# Antibody variants at the active-site tryptophan of bacterial thioredoxin

An exposed tryptophan beside the active-site cysteines marked the surface of bacterial thioredoxin against which this antibody Fv was modelled.

Target: MKEISDNTFNKEITENNVPVVVDFWAPWCGPCKMITPVMEELDKQYSGKAKFVKVNVDENPTTSQQFRISSIPTIMVFKDGKPVENMVGFRPKSDIEQILNRHI

Starting design: VH: QVQLVQSGAEVKKPGSSVKVSCKASGYIFILKHFEWVRQAPGQGLEWMGIIVPFLGRTDYNQRFKGRVTITADESTSTAYMELSSLRSEDTAVYYCARYLKEHGEGLALWGQGTLVTVSS VL: DIVMTQTPLSLSVTPGQPASISCRSSQSFPPAIAALAIHWYLQKPGQSPQLLIYELSKRASGVPDRFSGSGSGTDFTLKISRVEAEDVGVYYCMQNLQQPYTFGQGTKLEIK

Here is the predicted structure of the unmutated complex.
């Protein structure tokens, strides 16, 4: 799953014809570690249907502040460069699938 | 190169408080987290808590809840750990630490440690 | 709290010989989670702890390839293929999946 930064964020969310799922995480976040294998699995499952990327909030404060990330993990879905979903906290795979499928 | 520089050793009486500082230098990480770990003489490492300034979040090991306060001053890139109601068993070296990107989720950067001695 | 239990607590090794340190957790880590949440530190005499192995098996910068980490479930192992004099110190395993984050009790490695 591709890691993106403050400098590449806008390009990565706007230059796609599919929804972009963004995982906001940090290395000190235990629940983020529980989501990582779920997100890697979904990335493979939705290949060609959605794009999965991650943003380390420790390293990317501009993006984190722009979307007012106040808790992690946070999973956001972007469609046509605009946020359409915001999932705060740990979510099982099925919850993420159900929400993402609304936008495919 | 990023360094964590801690305040100097302190000698305290039981019942008093101590405040240890940890300054990050060599790079601007104003919104970075800091973790605190202590080590009593001849003993192992004990995680005390974490502060994440940009989230306004502080989490403590429940062993210290009520006695420990972790704060940060983003303008000076300095974290603080204050331990109140000191007891002789609080005699320890106190470390601040944090992750570095190239070392994933391990605590790659440690301060030099601050010896706090609690004695009557 | 997740308890991390190290064995042995003390290890005396002849230079050039292998060493192995075990760390057992009080609850199971699925493989993908262990690969993110299990770390090892070395504290040399008179020094701060230093990161040795991160994310189960990855060596920190400057750590020789004679150090390796592995494990799954509840059992994690640090191996040193050929112990050298500079390896003396106390080795700690650590989990940072669930707060409070916890360390093993330490294994003191000495040269025979």
């Amino acid at each position: 799953m591709k890691e993106i930064s403050d400098n590449t964020f806008n390009k990565e969310i706007t230059e796609n014809n599919v929804p972009v799922v963004v995982d906001f995480w940090a290395p000190w976040c235990g629940p983020c570690k529980m989501i990582t294998p779920v997100m890697e699995e979904l990335d493979k499952q939705y290949s060609g249907k959605a794009k999965f990327v991650k943003v380390n909030v420790d390293e990317n404060p501009t993006t984190s502040q722009q979307f007012r990330i106040s808790s992690i993990p946070t999973i956001m879905v972007f469609k046509d460069g605009k946020p359409v979903e915001n999932m705060v906290g740990f979510r099982p795979k099925s919850d993420i699938e159900q929400i993402l499928n609304r936008h495919i | 190169q990023v360094q964590l520089v801690q305040s100097g050793a302190e000698v305290k009486k039981p019942g008093s408080s101590v405040k240890v500082s940890c300054k990050a230098s060599g790079y601007i990480f104003i919104l970075k987290h800091f973790e605190w770990v202590r080590q009593a003489p001849g003993q192992g490492l004990e995680w005390m808590g974490i502060i994440v300034p940009f989230l306004g979040r502080t989490d403590y090991n429940q062993r210290f809840k009520g006695r420990v306060t972790i704060t940060a001053d983003e303008s000076t890139s300095t974290a603080y750990m204050e331990l109140s109601s000191l007891r002789s068993e609080d005699t320890a070296v106190y470390y601040c630490a944090r992750y570095l990107k190239e070392h994933g989720e391990g605590l790659a950067l440690w301060g030099q440690g601050t010896l706090v001695t609690v004695s009557s | 709290d997740i308890v991390m239990t190290q064995t042995p607590l003390s290890l005396s090794v002849t230079p050039g010989q292998p060493a192995s340190i075990s760390c057992r957790s009080s609850q199971s880590f699925p493989p993908a989670i262990a690969a993110l949440a299990i770390h090892w530190y070395l504290q040399k005499p008179g020094q701060s702890p230093q990161l040795l192995i991160y994310e189960l098996s990855k060596r920190a910068s400057g750590v020789p390839d004679r150090f390796s980490g592995s494990g799954s479930g509840t059992d994690f192992t640090l191996k040193i293929s050929r112990v050298e004099a500079e390896d003396v110190g106390v080795y700690y395993c650590m989990q940072n999946l669930q707060q409070p984050y916890t360390f093993g009790q330490g294994t003191k490695l000495e040269i025979k």

All structures and outcomes came from prediction, and none was measured. Numbering ran sequentially along each chain and followed no antibody scheme.

In the starting model, heavy His33, Ile50, Val52, Leu55 and Tyr99 surrounded target Trp28, while light CDR-L1 lay against the target helix bearing Lys33, Met34, Thr36 and Pro37. Each step edited the running best, initially this design, and was compared with it.

## 1. Heavy Y99F

Heavy Y99F was expected to reduce affinity greatly. In CDR-H3, Tyr99 had rested against target Pro27 and Trp28, and without its hydroxyl the complex could not be modelled reliably. The hydroxyl may have helped position the loop, although the contacts showed no partner for it.

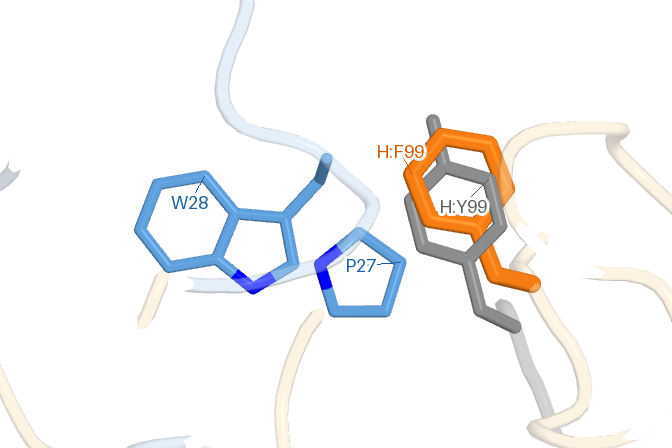
Heavy Y99F near target Pro27 and Trp28, with the old side chain gray, the new one orange and target residues blue. These views use one predicted model apiece and draw its polar contacts as dashes; the text counts only contacts that most of the models share.

## 2. Heavy V52A/F54S

The calculation favored heavy V52A/F54S, which became the running best. In CDR-H2, Ala52 still touched target Trp28, while Ser54 traded packing against target Val57 for a hydrogen bond to target Asp58. Heavy Leu55 also reached target Val57 and Ile72, and heavy Arg57 met the tryptophan. Smaller side chains may have let the loop settle closer, but this step did not separate the two edits.

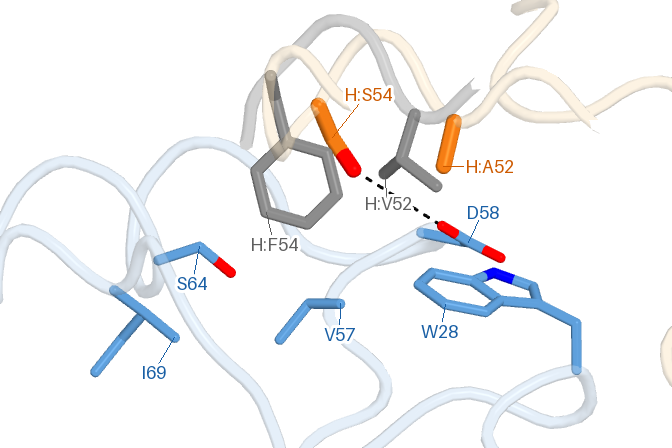
Heavy V52A/F54S with target Trp28, Val57 and Asp58.

## 3. Heavy E35R

Heavy E35R was strongly disfavored by the calculation. Glu35 of CDR-H1 had only grazed target Trp28, yet arginine left no dependable binding geometry. A longer, oppositely charged side chain may have disturbed the antibody's own packing beneath the site.

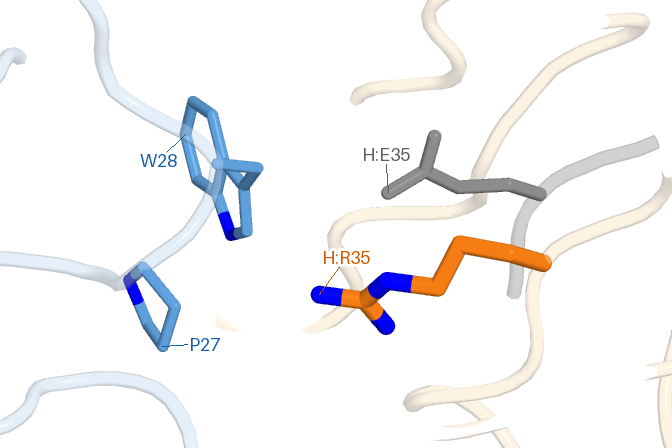
Heavy E35R beside target Pro27 and Trp28.

## 4. Light A37W

For light A37W, a large drop in affinity was expected. The methyl of Ala37 in CDR-L1 had sat against target Lys33, and the variant could not be placed with confidence. There was probably too little room for an indole.

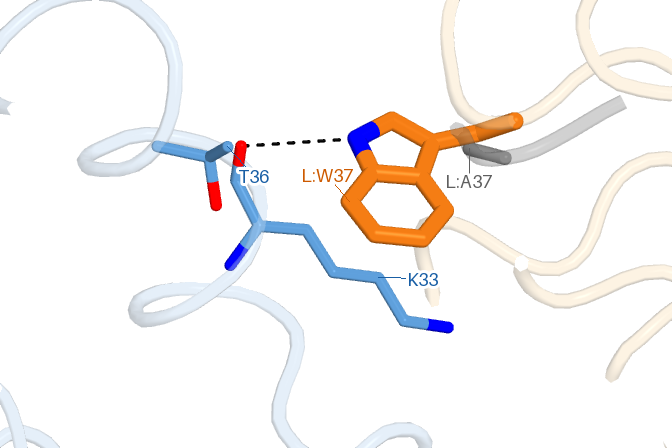
Light A37W with target Lys33 and Thr36.

## 5. Heavy I50F/A52I

Heavy I50F/A52I was expected to reduce affinity. Both CDR-H2 positions kept touching target Trp28, but heavy Arg57 lost that contact, and heavy Leu55 parted from target Val57 and Ile72. The combined bulk plausibly held the loop away from the surface.

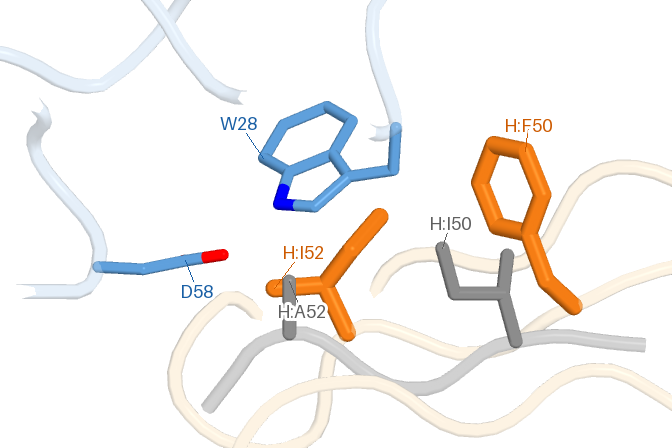
Heavy I50F/A52I near target Trp28 and Asp58.

## 6. Heavy H33Y/R98Y

The pair heavy H33Y/R98Y was heavily disfavored, and the calculation gave no reliable complex. His33 of CDR-H1 had lain against target Trp28, whereas Arg98 of CDR-H3 had made no consistent target contact. Either crowding of the tryptophan or loss of support for CDR-H3 could have been responsible.

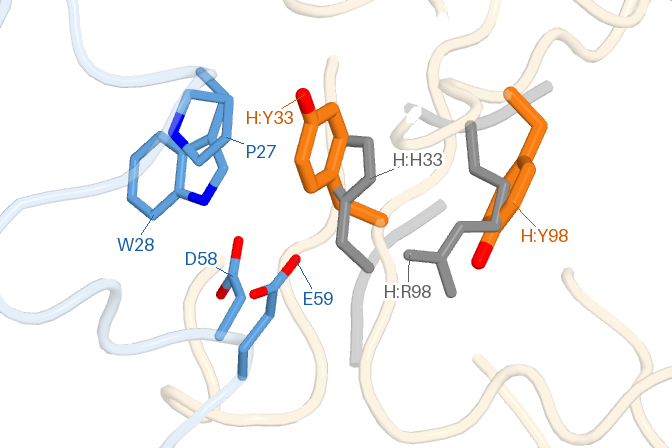
Heavy H33Y/R98Y with target Pro27, Trp28, Asp58 and Glu59.

## 7. Light Y101H

Light Y101H was expected to enhance affinity and was carried forward. Tyr101 of CDR-L3 had hydrogen-bonded to the backbone of target Trp28, whereas histidine packed against that residue. Heavy Glu105 gained contact with target Trp25, and light Asn96 lost its backbone hydrogen bond to target Lys33. The smaller ring may have fitted well enough to offset the lost bonds.

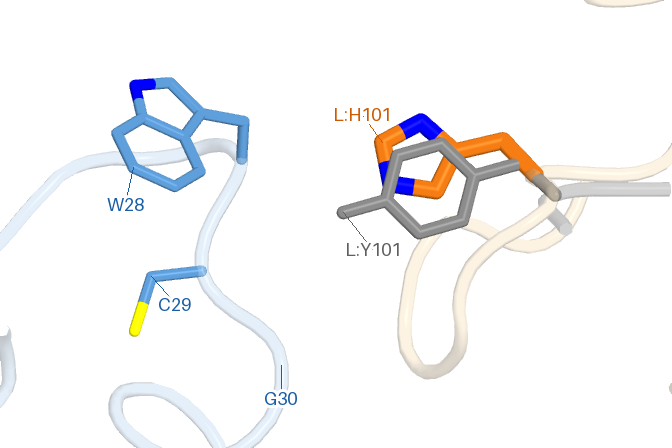
Light Y101H beside target Trp28, Cys29 and Gly30.

## 8. Light A37L

Light A37L was expected to reduce affinity sharply. Alanine had fitted against target Lys33, but leucine, like tryptophan earlier, left the antibody without a credible placement. Together the two edits suggested a tight size limit here.

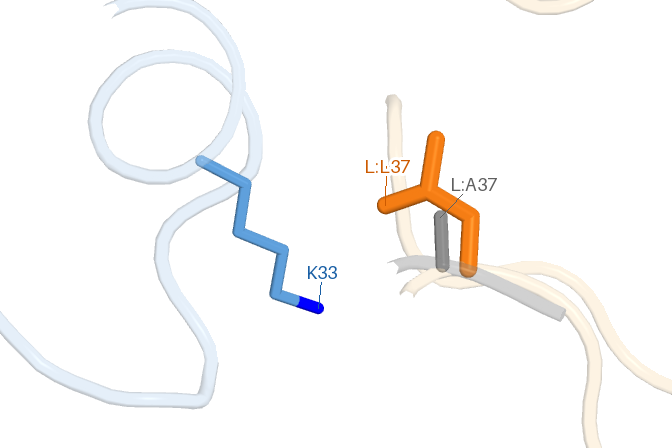
Light A37L next to target Lys33.

## 9. Heavy A52V

Heavy A52V, a return to the starting residue, was disfavored by the calculation. Valine still met target Trp28, but heavy Ser54 lost its hydrogen bond, by then made to the backbone of target Val57, and heavy Leu55 withdrew from target Val57 and Ile69. This single edit isolated the benefit of alanine, which probably lay in letting its neighbors approach the target.

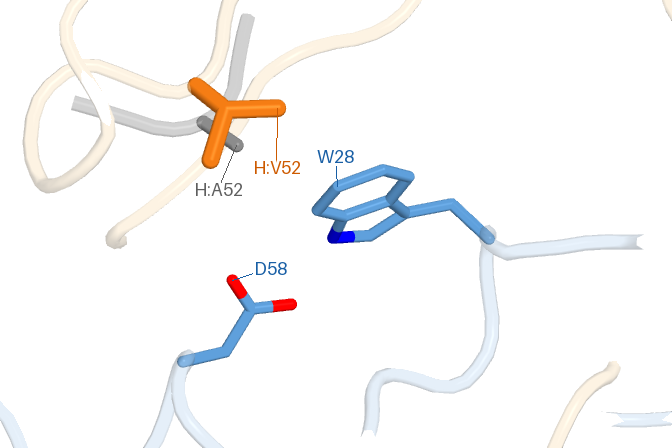
Heavy A52V with target Trp28 and Asp58.

## 10. Heavy S54K

With heavy S54K, affinity was expected to fall. The hydrogen bond to the backbone of target Val57 gave way to packing against target Pro61. A flexible, charged side chain seemingly offered too little in exchange.

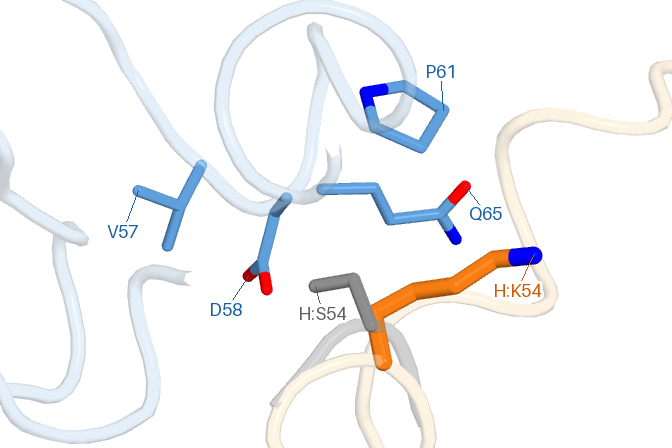
Heavy S54K near target Val57, Asp58 and Pro61.

## 11. Heavy Y99F/K101R

Heavy Y99F/K101R was disfavored by the calculation. Heavy Phe99 preserved the packing against target Pro27 and Trp28. Heavy Lys101 had merely brushed target Glu3, whereas arginine formed a salt bridge with target Glu59, and light Asn96 regained its backbone bond to target Lys33. Given step 1, the missing hydroxyl was a plausible liability, but the arginine's own effect remained unresolved.

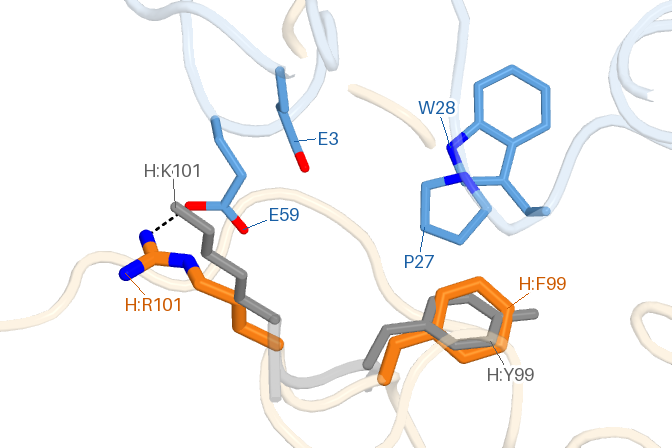
Heavy Y99F/K101R with target Glu3, Pro27, Trp28 and Glu59.

## 12. Heavy S54L

Heavy S54L left predicted affinity essentially unchanged, and serine was retained. Leucine gave up the hydrogen bond to the target backbone but lay against target Val57, Pro61 and Gln65. This packing, broader than that of lysine, appeared to compensate.

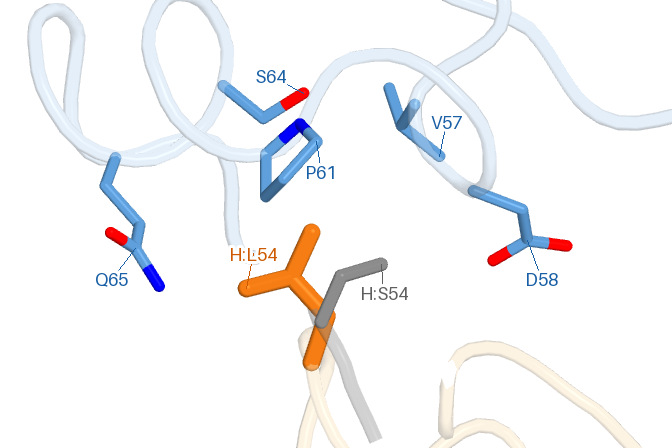
Heavy S54L beside target Val57, Pro61 and Gln65.

## 13. Heavy E105R

Heavy E105R was expected to enhance affinity greatly and joined the running best. Glu105 of CDR-H3 had touched target Trp25 and Pro27 and formed a salt bridge with target Lys33. Arginine instead packed against target Pro27 and Lys33, close to the like charge of target Lys54. Light Asn96 recovered its backbone bond to target Lys33, and light Leu97 shifted from that lysine to target Met34. Charge pairing did not explain the gain, which may have reflected better seating of the light chain.

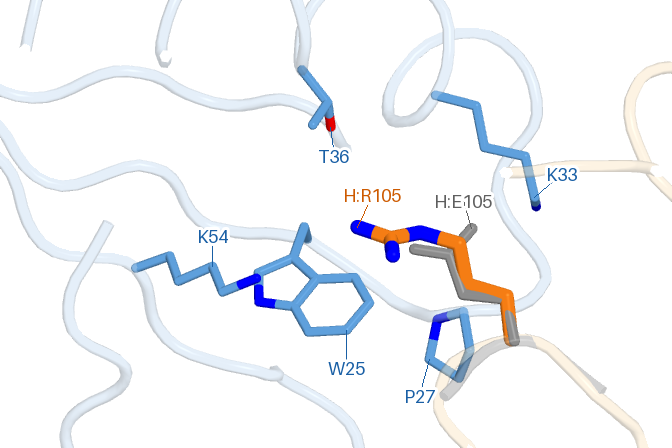
Heavy E105R with target Trp25, Pro27, Lys33 and Lys54.

## 14. Light L97I

Light L97I was expected to reduce affinity. In CDR-L3, isoleucine kept leucine's contacts with target Gly30 and Met34 and added target Lys33. The contacts did not account for the loss, although branching nearer the backbone may have suited the loop less well.

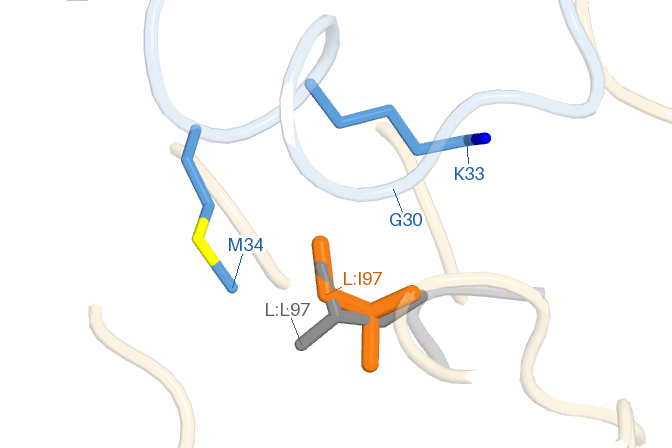
Light L97I near target Gly30, Lys33 and Met34.

## 15. Heavy G104P

Heavy G104P was neutral in the calculation and was not kept. Glycine in CDR-H3 had scarcely reached target Pro27, whereas proline packed against it. Meanwhile, heavy His33 lost its packing against target Asp58, so the two effects may have cancelled.

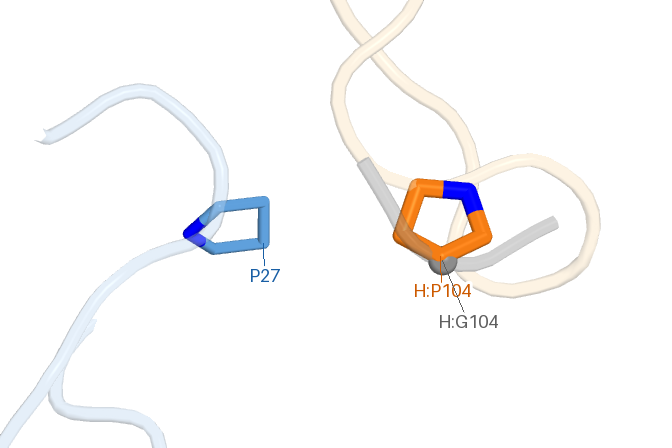
Heavy G104P next to target Pro27.

## 16. Light I33M/N96Q

For light I33M/N96Q, the expected reduction in affinity was large. Light Met33 kept isoleucine's contact with target Met34 but lost target Pro37, while light Gln96 retained the backbone bond to target Lys33 and also packed against it. Light Leu97 moved from target Met34 to that lysine, whose positive charge now lay near heavy Arg105, and heavy Tyr99 lost target Trp28. The disturbance seemed to span both chains and could not be assigned to either edit.

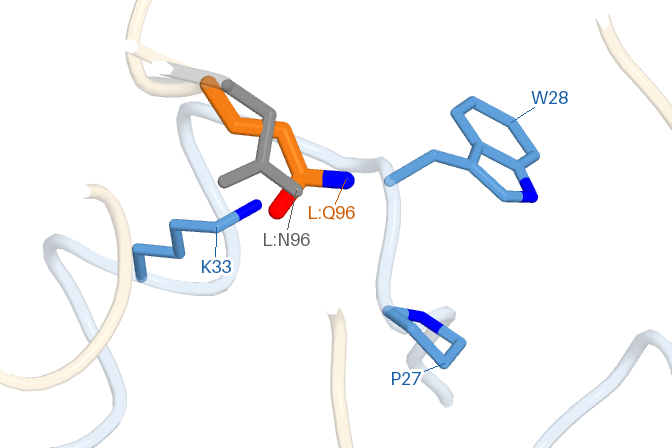
Light N96Q with target Pro27, Trp28 and Lys33.

## 17. Heavy D59Q/light L97I

Heavy D59Q/light L97I was strongly disfavored by the calculation. Heavy position 59, in CDR-H2, only skimmed target Trp28 with either side chain, and light Ile97 kept target Gly30 but exchanged target Met34 for Lys33. Heavy Arg57 left the tryptophan, although heavy Ser54 gained a hydrogen bond to target Asp58. The penalty exceeded that of light L97I alone, suggesting a further cost from the glutamine or from the combination.

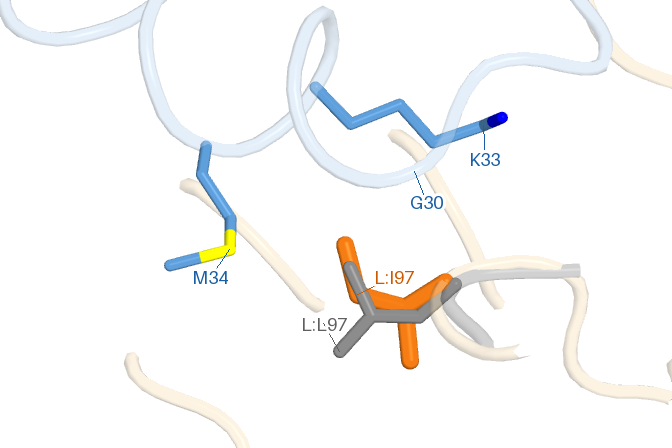
Light L97I beside target Gly30, Lys33 and Met34.

## The final design and the target's preferences

The best design overall came from step 13 and carried heavy V52A/F54S/E105R and light Y101H. It was strongly favored over the start, and its interface was predicted with confidence.

Final design: VH: QVQLVQSGAEVKKPGSSVKVSCKASGYIFILKHFEWVRQAPGQGLEWMGIIAPSLGRTDYNQRFKGRVTITADESTSTAYMELSSLRSEDTAVYYCARYLKEHGRGLALWGQGTLVTVSS VL: DIVMTQTPLSLSVTPGQPASISCRSSQSFPPAIAALAIHWYLQKPGQSPQLLIYELSKRASGVPDRFSGSGSGTDFTLKISRVEAEDVGVYYCMQNLQQPHTFGQGTKLEIK

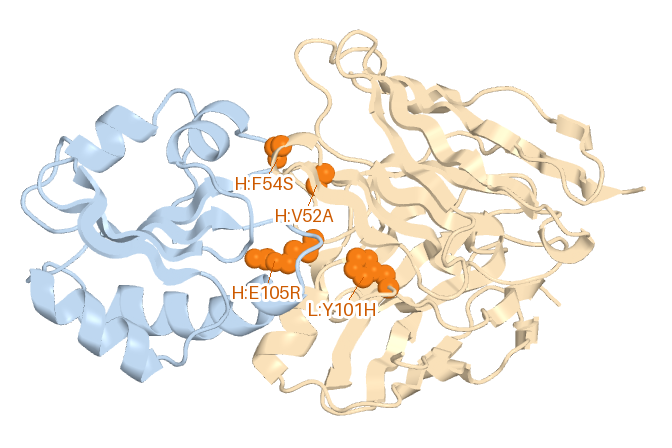
The final complex, with the target pale blue, the antibody pale orange and side chains that differ from the start as orange spheres.

The predictions favored enclosing target Trp28 with heavy Ile50, Ala52, Leu55, Arg57 and Tyr99 and the compact ring of light His101. A small residue at heavy 52 appeared to let heavy Leu55 reach the hydrophobic target patch of Val57, Ile69 and Ile72. Heavy 54 accepted a hydrogen-bonding serine or a well-packed leucine, while lysine fared worse.

Around target Lys33 and Met34, the calculation preferred alanine at light 37, leucine over isoleucine at light 97, and keeping light Ile33 and Asn96, which were tested only together. At heavy 105 it preferred arginine to a salt-bridging glutamate, despite the nearby lysines.

The predictions argued against adding bulk at light 37 or heavy 52, removing the hydroxyl of heavy Tyr99, or replacing heavy Glu35 with arginine. They also disfavored tyrosines at both heavy 33 and 98, and glutamine at heavy 59 alongside light Ile97.